The site on this target, a PPC domain-containing protein from unclassified Elusimicrobiota, poses a mixed chemical problem. Aromatic and aliphatic side chains lie among acidic and basic ones, so a binder has to cover greasy surface while accommodating charges of both signs. The structures and outcomes described here are all computed predictions, and none comes from an assay.

Target sequence: MRFKKDDSRYFLKLERGEDVLEALLRFAGETGVVSGSLTGIGAVADPVIGYYDLARKAYLRHELRGEYEVVSLTGSLSESEGRPMPHLHVVLSGPDGAARAGHLFSARVSLTLEAAFQSYPWPLVRKPDPDTGLKLLDLP

The starting binder, a nanobody: QVQLVESGGGLVQPRGSLRLSCAASGFINGYSELSWYRQAPGKEREMVSTISLFWPDTNYSDSVKGRFTISRDNAKNTVYLHMNSLKPEDTAVYYCNARPSRGGPWGQGTQVTVSS

Modelled complex:
Amino acid sequence: MRFKKDDSRYFLKLERGEDVLEALLRFAGETGVVSGSLTGIGAVADPVIGYYDLARKAYLRHELRGEYEVVSLTGSLSESEGRPMPHLHVVLSGPDGAARAGHLFSARVSLTLEAAFQSYPWPLVRKPDPDTGLKLLDLP
Amino acid sequence: QVQLVESGGGLVQPRGSLRLSCAASGFINGYSELSWYRQAPGKEREMVSTISLFWPDTNYSDSVKGRFTISRDNAKNTVYLHMNSLKPEDTAVYYCNARPSRGGPWGQGTQVTVSS
């Protein structure tokens, strides 16, 4: 993973073989950013995505095989209990052109992935929410 | 970067229970998932269970679903595998691994032996 910085803005290039979430977490550790938002495009292999079933308070997990275009990657970096916490959603397109979308758990960069990241100087804190079973943003 | 140490294995009777621990040290903020694997003598290493470090998401192989439970204690940087209703087929060395280290160096693991 490589990046260029312009003030609070970064442009990232993730390289083949890197995991998307791991690369973002490494980026946060190297730069000291505590919060932000990102958008990106690229290509990944063997992505794992999900849909949150609120009634069960659990994800429906989909493990996809093969290579996919990352038509859209969007999300945030926040923190929970002092740890950086990425939250990413994707729209993926396979060789058949069909879209698959959801919460991103993992994906390996298959060619390249490029992303614009906007940082903030203050933390975005998440707290457990009993009604949903998720850690939700706690904005004042 | 992250270092993982397995413990809690032993000899157990069929239908017995054990709790395995995977203690993490070093830079754990670089990883999003932790998995338990096992390897029986003469067999390939296989995934047993996975837990997200961020989201309420767990996964189990079909052979252990309903009998094993993965959980985490973030304050201790520790992930647990609660093994119930143990069978002789569960006899293996159990390893933990963090994503994305799929084929990286494996520790010594922890031996689980279920008597027949």
């Amino acid at each position: 993973m490589r990046f260029k910085k312009d003030d609070s803005r970064y442009f990232l290039k993730l390289e083949r073989g890197e995991d998307v979430l791991e690369a973002l977490l490494r980026f946060a550790g190297e730069t000291g950013v505590v919060s932000g938002s990102l958008t990106g495009i690229g290509a990944v292999a063997d992505p794992v995505i999900g849909y949150y079933d609120l009634a069960r308070k659990a994800y429906l997990r989909h493990e996809l095989r093969g290579e996919y275009e990352v038509v859209s990657l969007t999300g945030s970096l926040s923190e929970s209990e002092g740890r950086p916490m990425p939250h990413l959603h994707v729209v993926l397109s396979g060789p058949d052109g069909a879209a698959r979308a959801g919460h991103l758990f993992s994906a390996r960069v298959s060619l390249t992935l490029e992303a614009a990241f906007q940082s903030y100087p203050w933390p975005l804190v998440r707290k457990p929410d009993p009604d949903t079973g998720l850690k939700l943003l706690d904005l004042p | 970067q992250v270092q993982l140490v397995e413990s809690g294995g032993g000899l157990v009777q069929p239908r017995g229970s054990l709790r395995l621990s995977c203690a993490a040290s070093g830079f754990i903020n670089g990883y999003s998932e932790l998995s338990w694997y096992r390897q029986a003598p003469g067999k390939e290493r296989e995934m047993v269970s996975t837990i997200s470090l961020f989201w309420p998401d767990t996964n189990y192989s079909d052979s252990v679903k309903g009998r094993f439970t993965i959980s985490r204690d973030n304050a201790k940087n520790t992930v647990y595998l609660h093994m119930n209703s143990l069978k002789p087929e569960d006899t293996a060395v159990y390893y933990c691994n963090a994503r994305p280290s799929r084929g990286g160096p494996w520790g010594q693991g922890t031996q689980v032996t279920v008597s027949s």

Residues are numbered sequentially along each chain, without an antibody numbering scheme. Mutations are always in the binder, and each variant is built on and compared with the reference, the best design so far.

## Variant 1: positions 30, 31 and 54

In CDR1, Gly30 and Tyr31 graze the target, while Phe54 in CDR2 rests on target Leu25, Met85 and Pro86. Are p.Gly30Thr, p.Tyr31His and p.Phe54Tyr together a good idea?

A bad one: predicted binding drops. Tyr54 gains a hydrogen bond to the target's Pro84 backbone but leaves Leu25, and the CDR1 contacts stay marginal. No single mutation can be blamed.

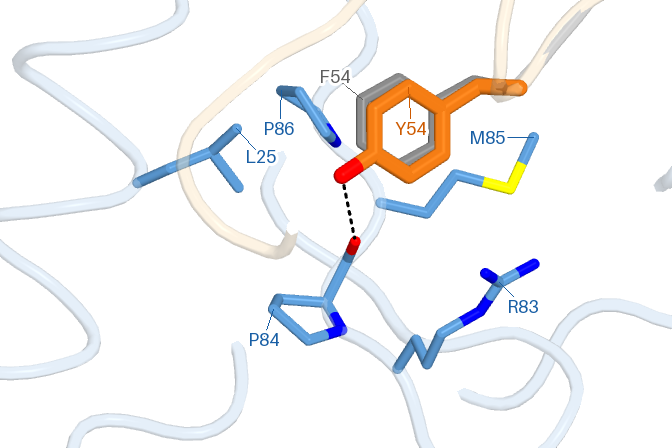
Position 54 in p.Phe54Tyr, with the old side chain gray, the new one orange, and target residues including Leu25, Met85 and Pro86 blue. Here and below, any dashes link polar atoms that lie close in one sampled model; the text follows the consensus of the predictions, so the two can differ.

## Variant 2: position 31

Tyr31 only brushes target Glu22, Leu25 and Arg83. Does p.Tyr31His alone improve predicted binding, or is it a liability?

Neither; it is predicted to be neutral. His31 hydrogen-bonds to Glu22, but at the rim this may merely replace a bond to water.

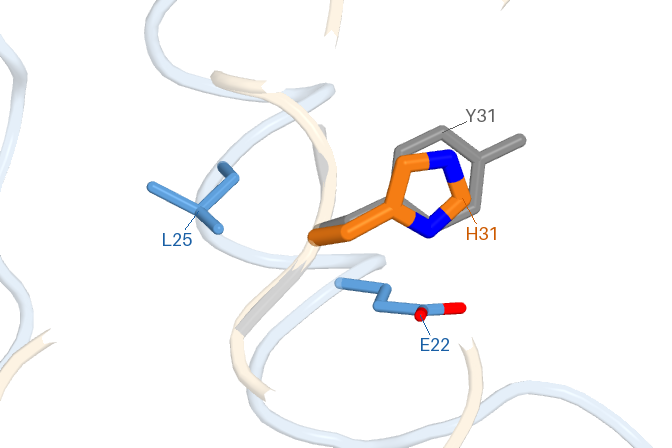
The p.Tyr31His mutation beside target Glu22 and Leu25.

## Variant 3: positions 30, 54 and 100

Gly30 is peripheral, Phe54 covers a hydrophobic patch, and Pro100 in CDR3 lies against target Asp19 and Glu22. With p.Gly30Tyr, p.Phe54Ile and p.Pro100Lys, how would affinity compare?

Predicted affinity is roughly unchanged. Ile54 keeps target Met85 and Pro86, Lys100 touches the same acids without a salt bridge, and binder Glu33 loses its bridge to target Arg61. Individual effects could be cancelling.

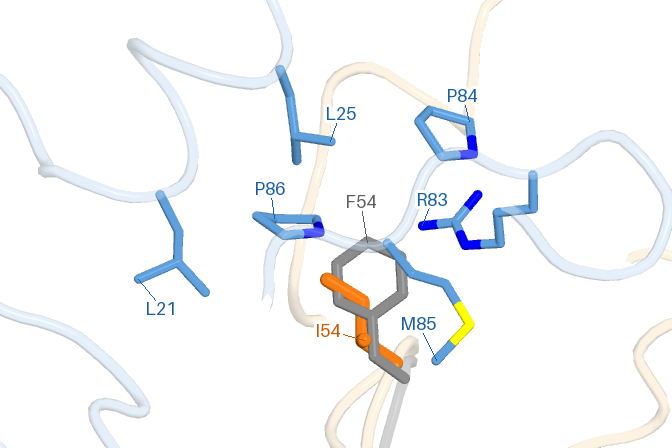
The p.Phe54Ile mutation near target Leu25, Met85 and Pro86.

## Variant 4: position 30

Gly30 skims target Glu22 and Leu25. Does p.Gly30Tyr alone give the target a stronger partner?

No, an equivalent one in the prediction. The ring settles against target Arg26, probably too exposed there to add much.

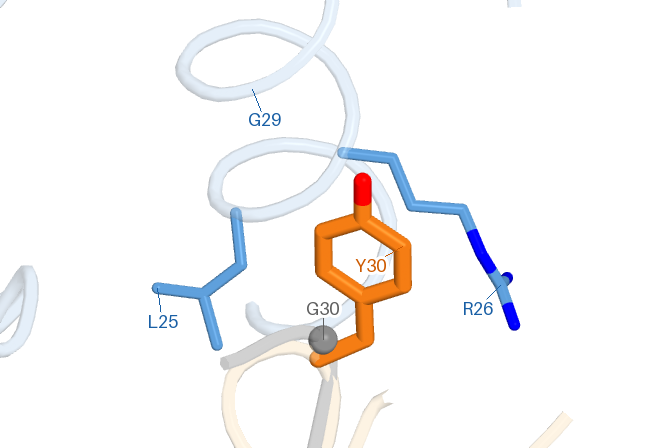
The p.Gly30Tyr mutation with target Leu25, Arg26 and Gly29.

## Variant 5: position 57

Asp57 in CDR2 forms a salt bridge with target Arg61 and touches Tyr59 and Phe105. Is p.Asp57Lys enhancing, neutral or detrimental?

Strongly detrimental to predicted affinity, with no reliable bound arrangement emerging. The likely cause is that charge reversal turns attraction to Arg61 into repulsion.

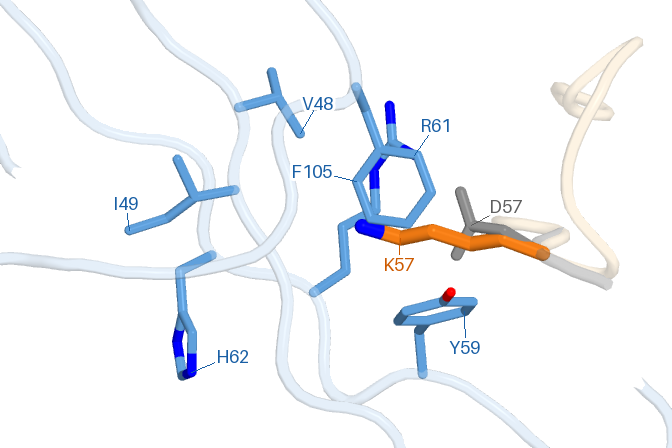
The p.Asp57Lys variant laid onto the earlier design's pose, near target Tyr59, Arg61 and Phe105.

## Variant 6: position 32

Ser32 in CDR1 touches target Leu21. True or false: with p.Ser32Met, the binder falls behind the reference?

False; it is predicted to bind about as well. Met32 also reaches target Leu25 and Pro86, but binder Phe54 loses Leu25, so packing may simply be redistributed.

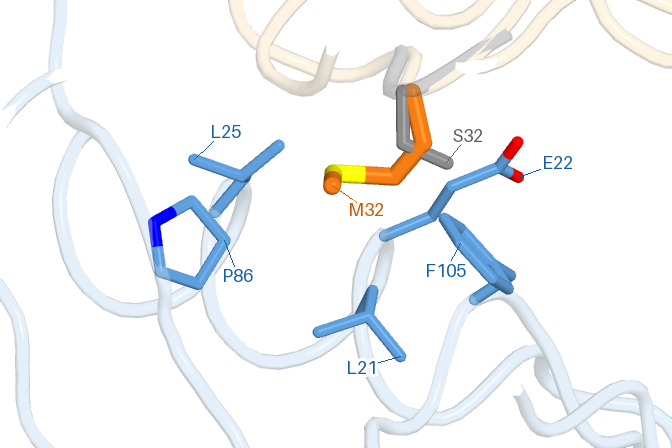
The p.Ser32Met mutation among target Leu21, Leu25 and Pro86.

## Variant 7: positions 29, 57 and 100

Asn29 in CDR1 rests on target Pro84, Asp57 pairs with target Arg61, and Pro100 meets target Asp19 and Glu22. Is combining p.Asn29Tyr, p.Asp57Ile and p.Pro100Lys a good idea?

No, predicted binding falls. Tyr29 lies on target Arg83 and Lys100 hydrogen-bonds to target Ser106. Ile57 keeps its neighbours but cannot form a salt bridge, and binder Glu33 also loses its bridge to Arg61. Leaving that arginine unpaired is a plausible cost, though the mutations are not separated.

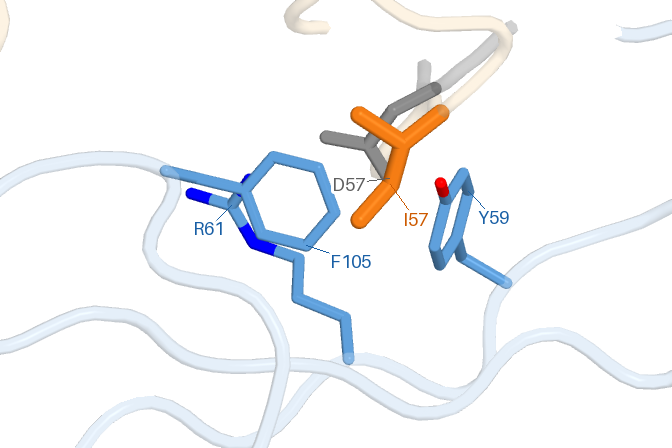
The p.Asp57Ile mutation against target Tyr59, Arg61 and Phe105.

## Variant 8: position 54

Phe54 spans target Leu25, Met85 and Pro86. Is p.Phe54Thr an improvement or a liability?

A liability for predicted binding. Thr54 reaches only Met85, and is probably too small and polar for a patch where isoleucine, alongside other mutations, is tolerated.

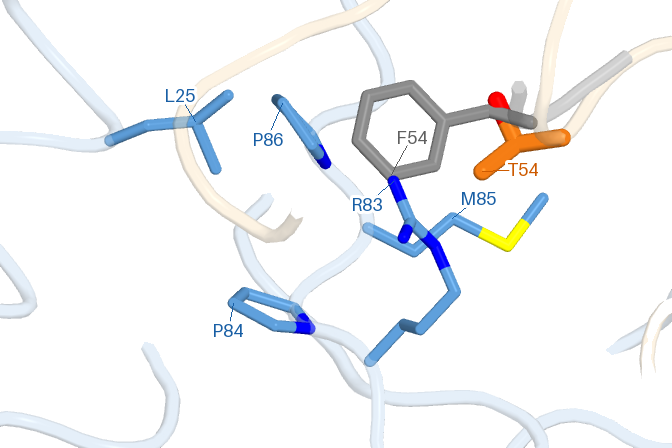
The p.Phe54Thr mutation facing target Leu25, Met85 and Pro86.

## Variant 9: position 56

Pro56 in CDR2 nestles against target Tyr59 and Leu134. Imagine a binder differing only by p.Pro56Thr: how would its affinity compare?

Predicted affinity is far lower, and the model cannot place the binder with confidence. Proline restricts the backbone, so it may hold this loop in shape as well as supply nonpolar contact.

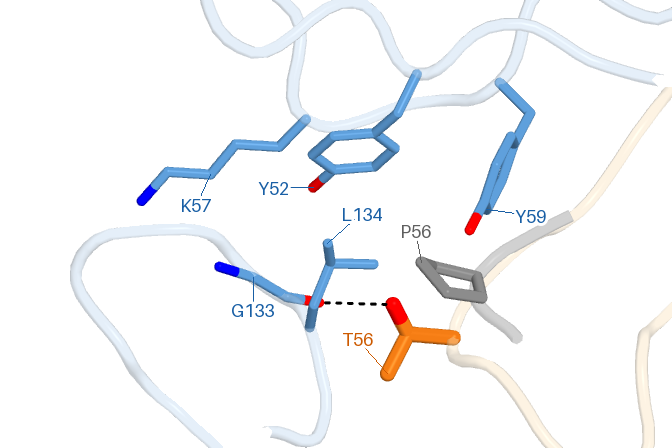
The p.Pro56Thr mutation near target Tyr52, Tyr59 and Leu134.

## Variant 10: position 99

Arg99 in CDR3 touches target Ser106 and sits near the similarly charged target Arg61. Does p.Arg99Phe make a stronger partner?

Yes, a stronger one by prediction, and it becomes the reference. Phe99 lies against target Glu22, although binder Phe54 loses Leu25. Removing a positive charge near Arg61 and adding a broad packing surface may both help.

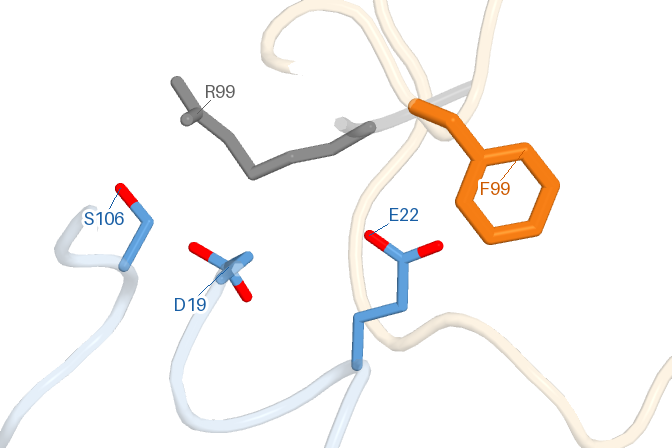
The p.Arg99Phe mutation with target Asp19, Glu22 and Ser106.

## Variant 11: position 55

Trp55 in CDR2 contacts target Tyr59, Met85, His87, His103 and Phe105, and hydrogen-bonds to His103. Would you class p.Trp55Leu as enhancing, neutral or detrimental?

Severely detrimental in the prediction, leaving no trustworthy pose. Leucine presumably cannot fill the space of the indole ring, and its side chain has no hydrogen-bond donor.

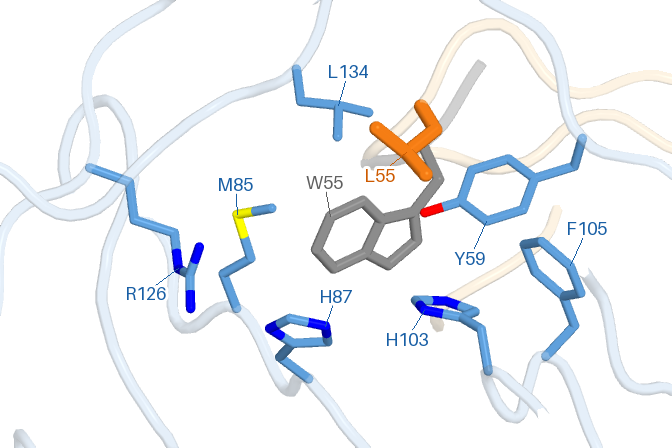
The p.Trp55Leu variant laid onto the earlier design's pose, among target Tyr59, Met85, His87, His103 and Phe105.

## Variant 12: position 99

Phe99 rests on target Glu22. True or false: p.Phe99Lys binds less well than the reference?

True, according to the prediction. Lys99 forms a salt bridge with target Asp19 and a hydrogen bond to Ser106, yet these apparently do not replace the ring. Both cationic residues tried here trail phenylalanine.

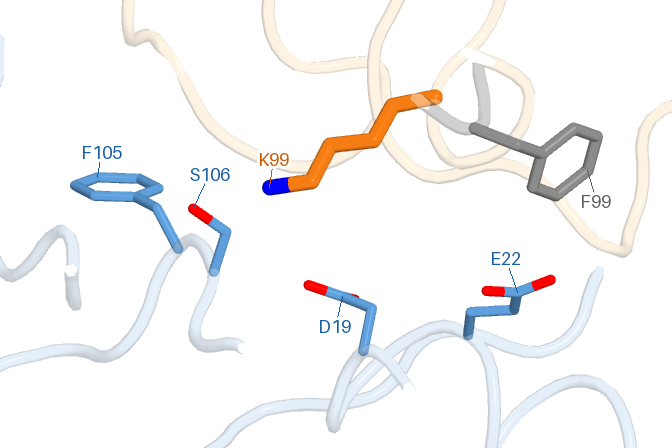
The p.Phe99Lys mutation beside target Asp19, Glu22 and Ser106.

## Variant 13: positions 28, 31 and 58

Ile28 in CDR1 makes a backbone hydrogen bond to target Arg83, while Tyr31 grazes target Leu25 and Arg83, and Thr58 in CDR2 grazes target Arg61. Are p.Ile28Glu, p.Tyr31Phe and p.Thr58Val a good idea?

A bad idea, as modelled binding declines. Glu28 and Val58 hold no steady contact, Phe31 remains marginal, and binder Asn29 loses target Pro84. The interface seems to loosen, but the blame cannot be divided.

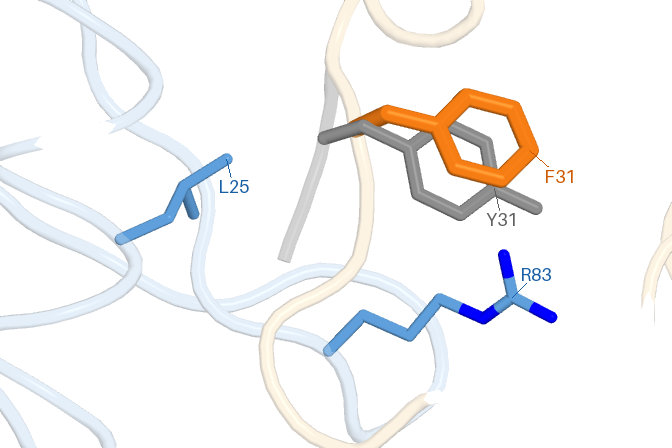
The p.Tyr31Phe mutation near target Leu25 and Arg83.

## Variant 14: position 29

Asn29 sits on target Pro84. Does p.Asn29Asp help or hinder?

It hinders predicted binding. Asp29 touches target Arg83 and Pro84 without forming a salt bridge, so its charge may lose water without gaining a partner.

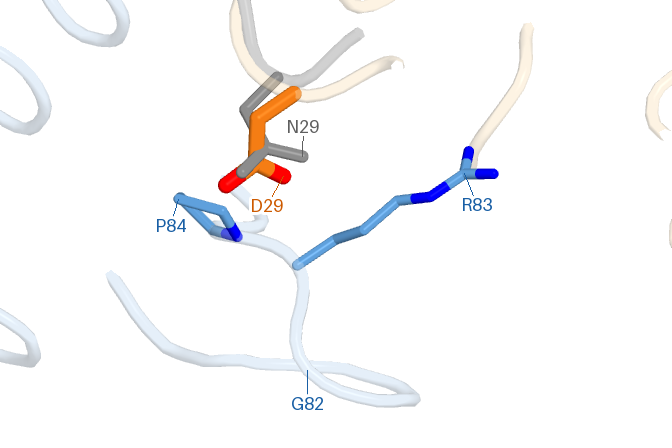
The p.Asn29Asp mutation alongside target Arg83 and Pro84.

## Variant 15: position 56

In the current reference, Pro56 touches target Tyr52, Tyr59 and Leu134. How would affinity compare with p.Pro56Ile?

It is predicted to be much lower. Ile56 lands on target Pro128 and Gly133 instead, and binder Trp55 and Asp57 both lose target Phe105. Since polar and nonpolar replacements each fare badly, proline's geometry probably matters more than its greasiness.

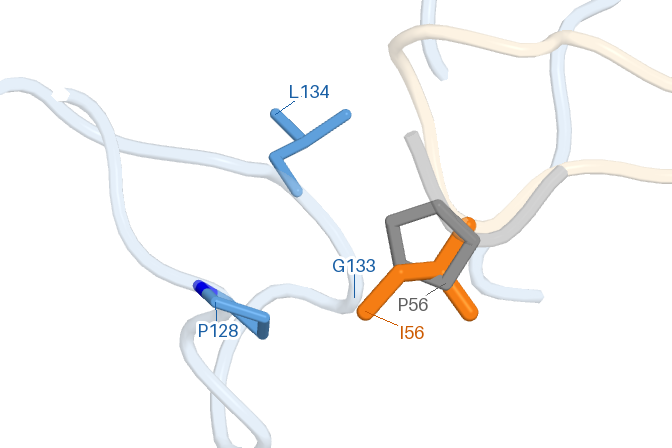
The p.Pro56Ile mutation near target Pro128, Gly133 and Leu134, with the old binder laid onto the new pose.

## Variant 16: position 32

Ser32 now only skirts target Leu21, Leu25 and Phe105. Does p.Ser32Arg offer a stronger partner?

No, a weaker one in the model. Arg32 bridges to target Asp19 and touches Leu21, but binder Asp57 loses packing against target Arg61, and binder Arg102 approaches target Arg26. Fitting a long, charged side chain here may cost more than the bridge returns.

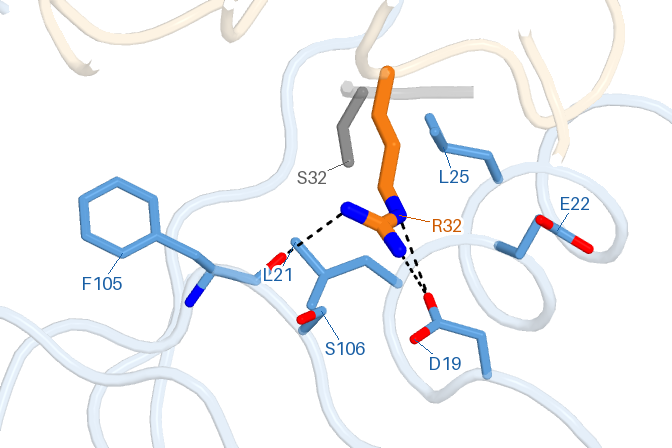
The p.Ser32Arg mutation with target Asp19, Leu21 and Phe105.

## Variant 17: position 31

Tyr31 lightly touches target Leu25 and Arg83. Is p.Tyr31Leu enhancing, neutral or detrimental?

Neutral for predicted affinity, so it is not adopted. Leu31 still just grazes Leu25, consistent with a position that contributes little.

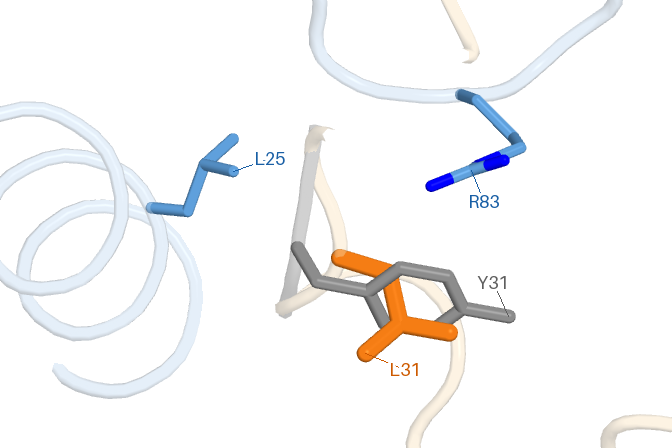
The p.Tyr31Leu mutation near target Leu25 and Arg83.

## Variant 18: positions 29, 31 and 32

Asn29 rests on target Pro84, while Tyr31 and Ser32 make only glancing contacts around target Leu25. True or false: with p.Asn29Gly, p.Tyr31Leu and p.Ser32Asn, the binder falls behind the reference?

False; it is predicted to bind better, and all three mutations are kept. Asn32 meets target Leu21 and hydrogen-bonds to the Phe105 backbone, while binder Ser101 gains a hydrogen bond to target Glu22. Gly29 and Leu31 make little contact. Since p.Tyr31Leu alone is neutral, the gain may come from the new bonds, glycine's flexibility or the combination.

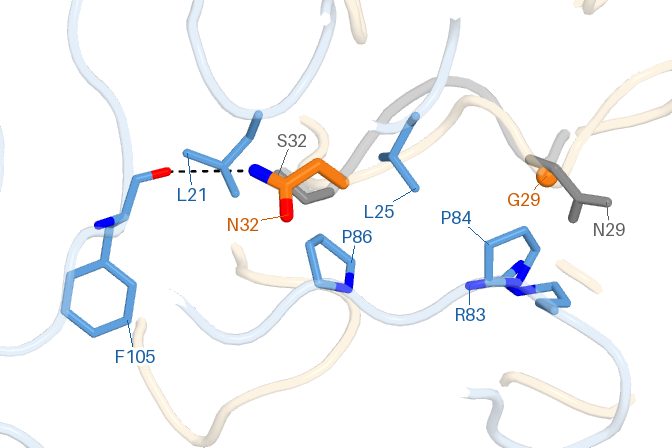
The p.Ser32Asn and p.Asn29Gly mutations near target Leu21, Pro84 and Phe105.

## The resulting design

The best design carries p.Asn29Gly, p.Tyr31Leu, p.Ser32Asn and p.Arg99Phe. Its predicted binding is far better than the starting nanobody's, with moderate confidence in the modelled interface.

Final sequence: QVQLVESGGGLVQPRGSLRLSCAASGFIGGLNELSWYRQAPGKEREMVSTISLFWPDTNYSDSVKGRFTISRDNAKNTVYLHMNSLKPEDTAVYYCNAFPSRGGPWGQGTQVTVSS

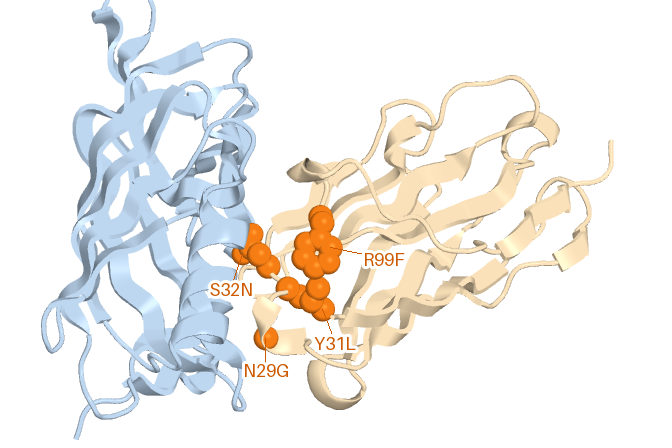
The whole final complex, with the target pale blue, the binder pale orange and side chains that differ from the start as orange spheres.

## What this target wants

The predictions favor an interface carried by CDR2. That means a sizeable hydrophobic residue at 54 over target Met85 and Pro86, tryptophan at 55 against target His103 and its neighbours, proline at 56, and an acid at 57 facing target Arg61.

Around this core, they favor phenylalanine at binder position 99 and, less certainly, asparagine at 32 together with glycine at 29. Positions 30 and 31 tolerate the single substitutions tried.

They disfavor shrinking 54 to threonine or 55 to leucine, replacing Pro56, an acid at 29, and positive charge at 32, 57 or 99. A new salt bridge or hydrogen bond is not enough by itself to raise predicted affinity.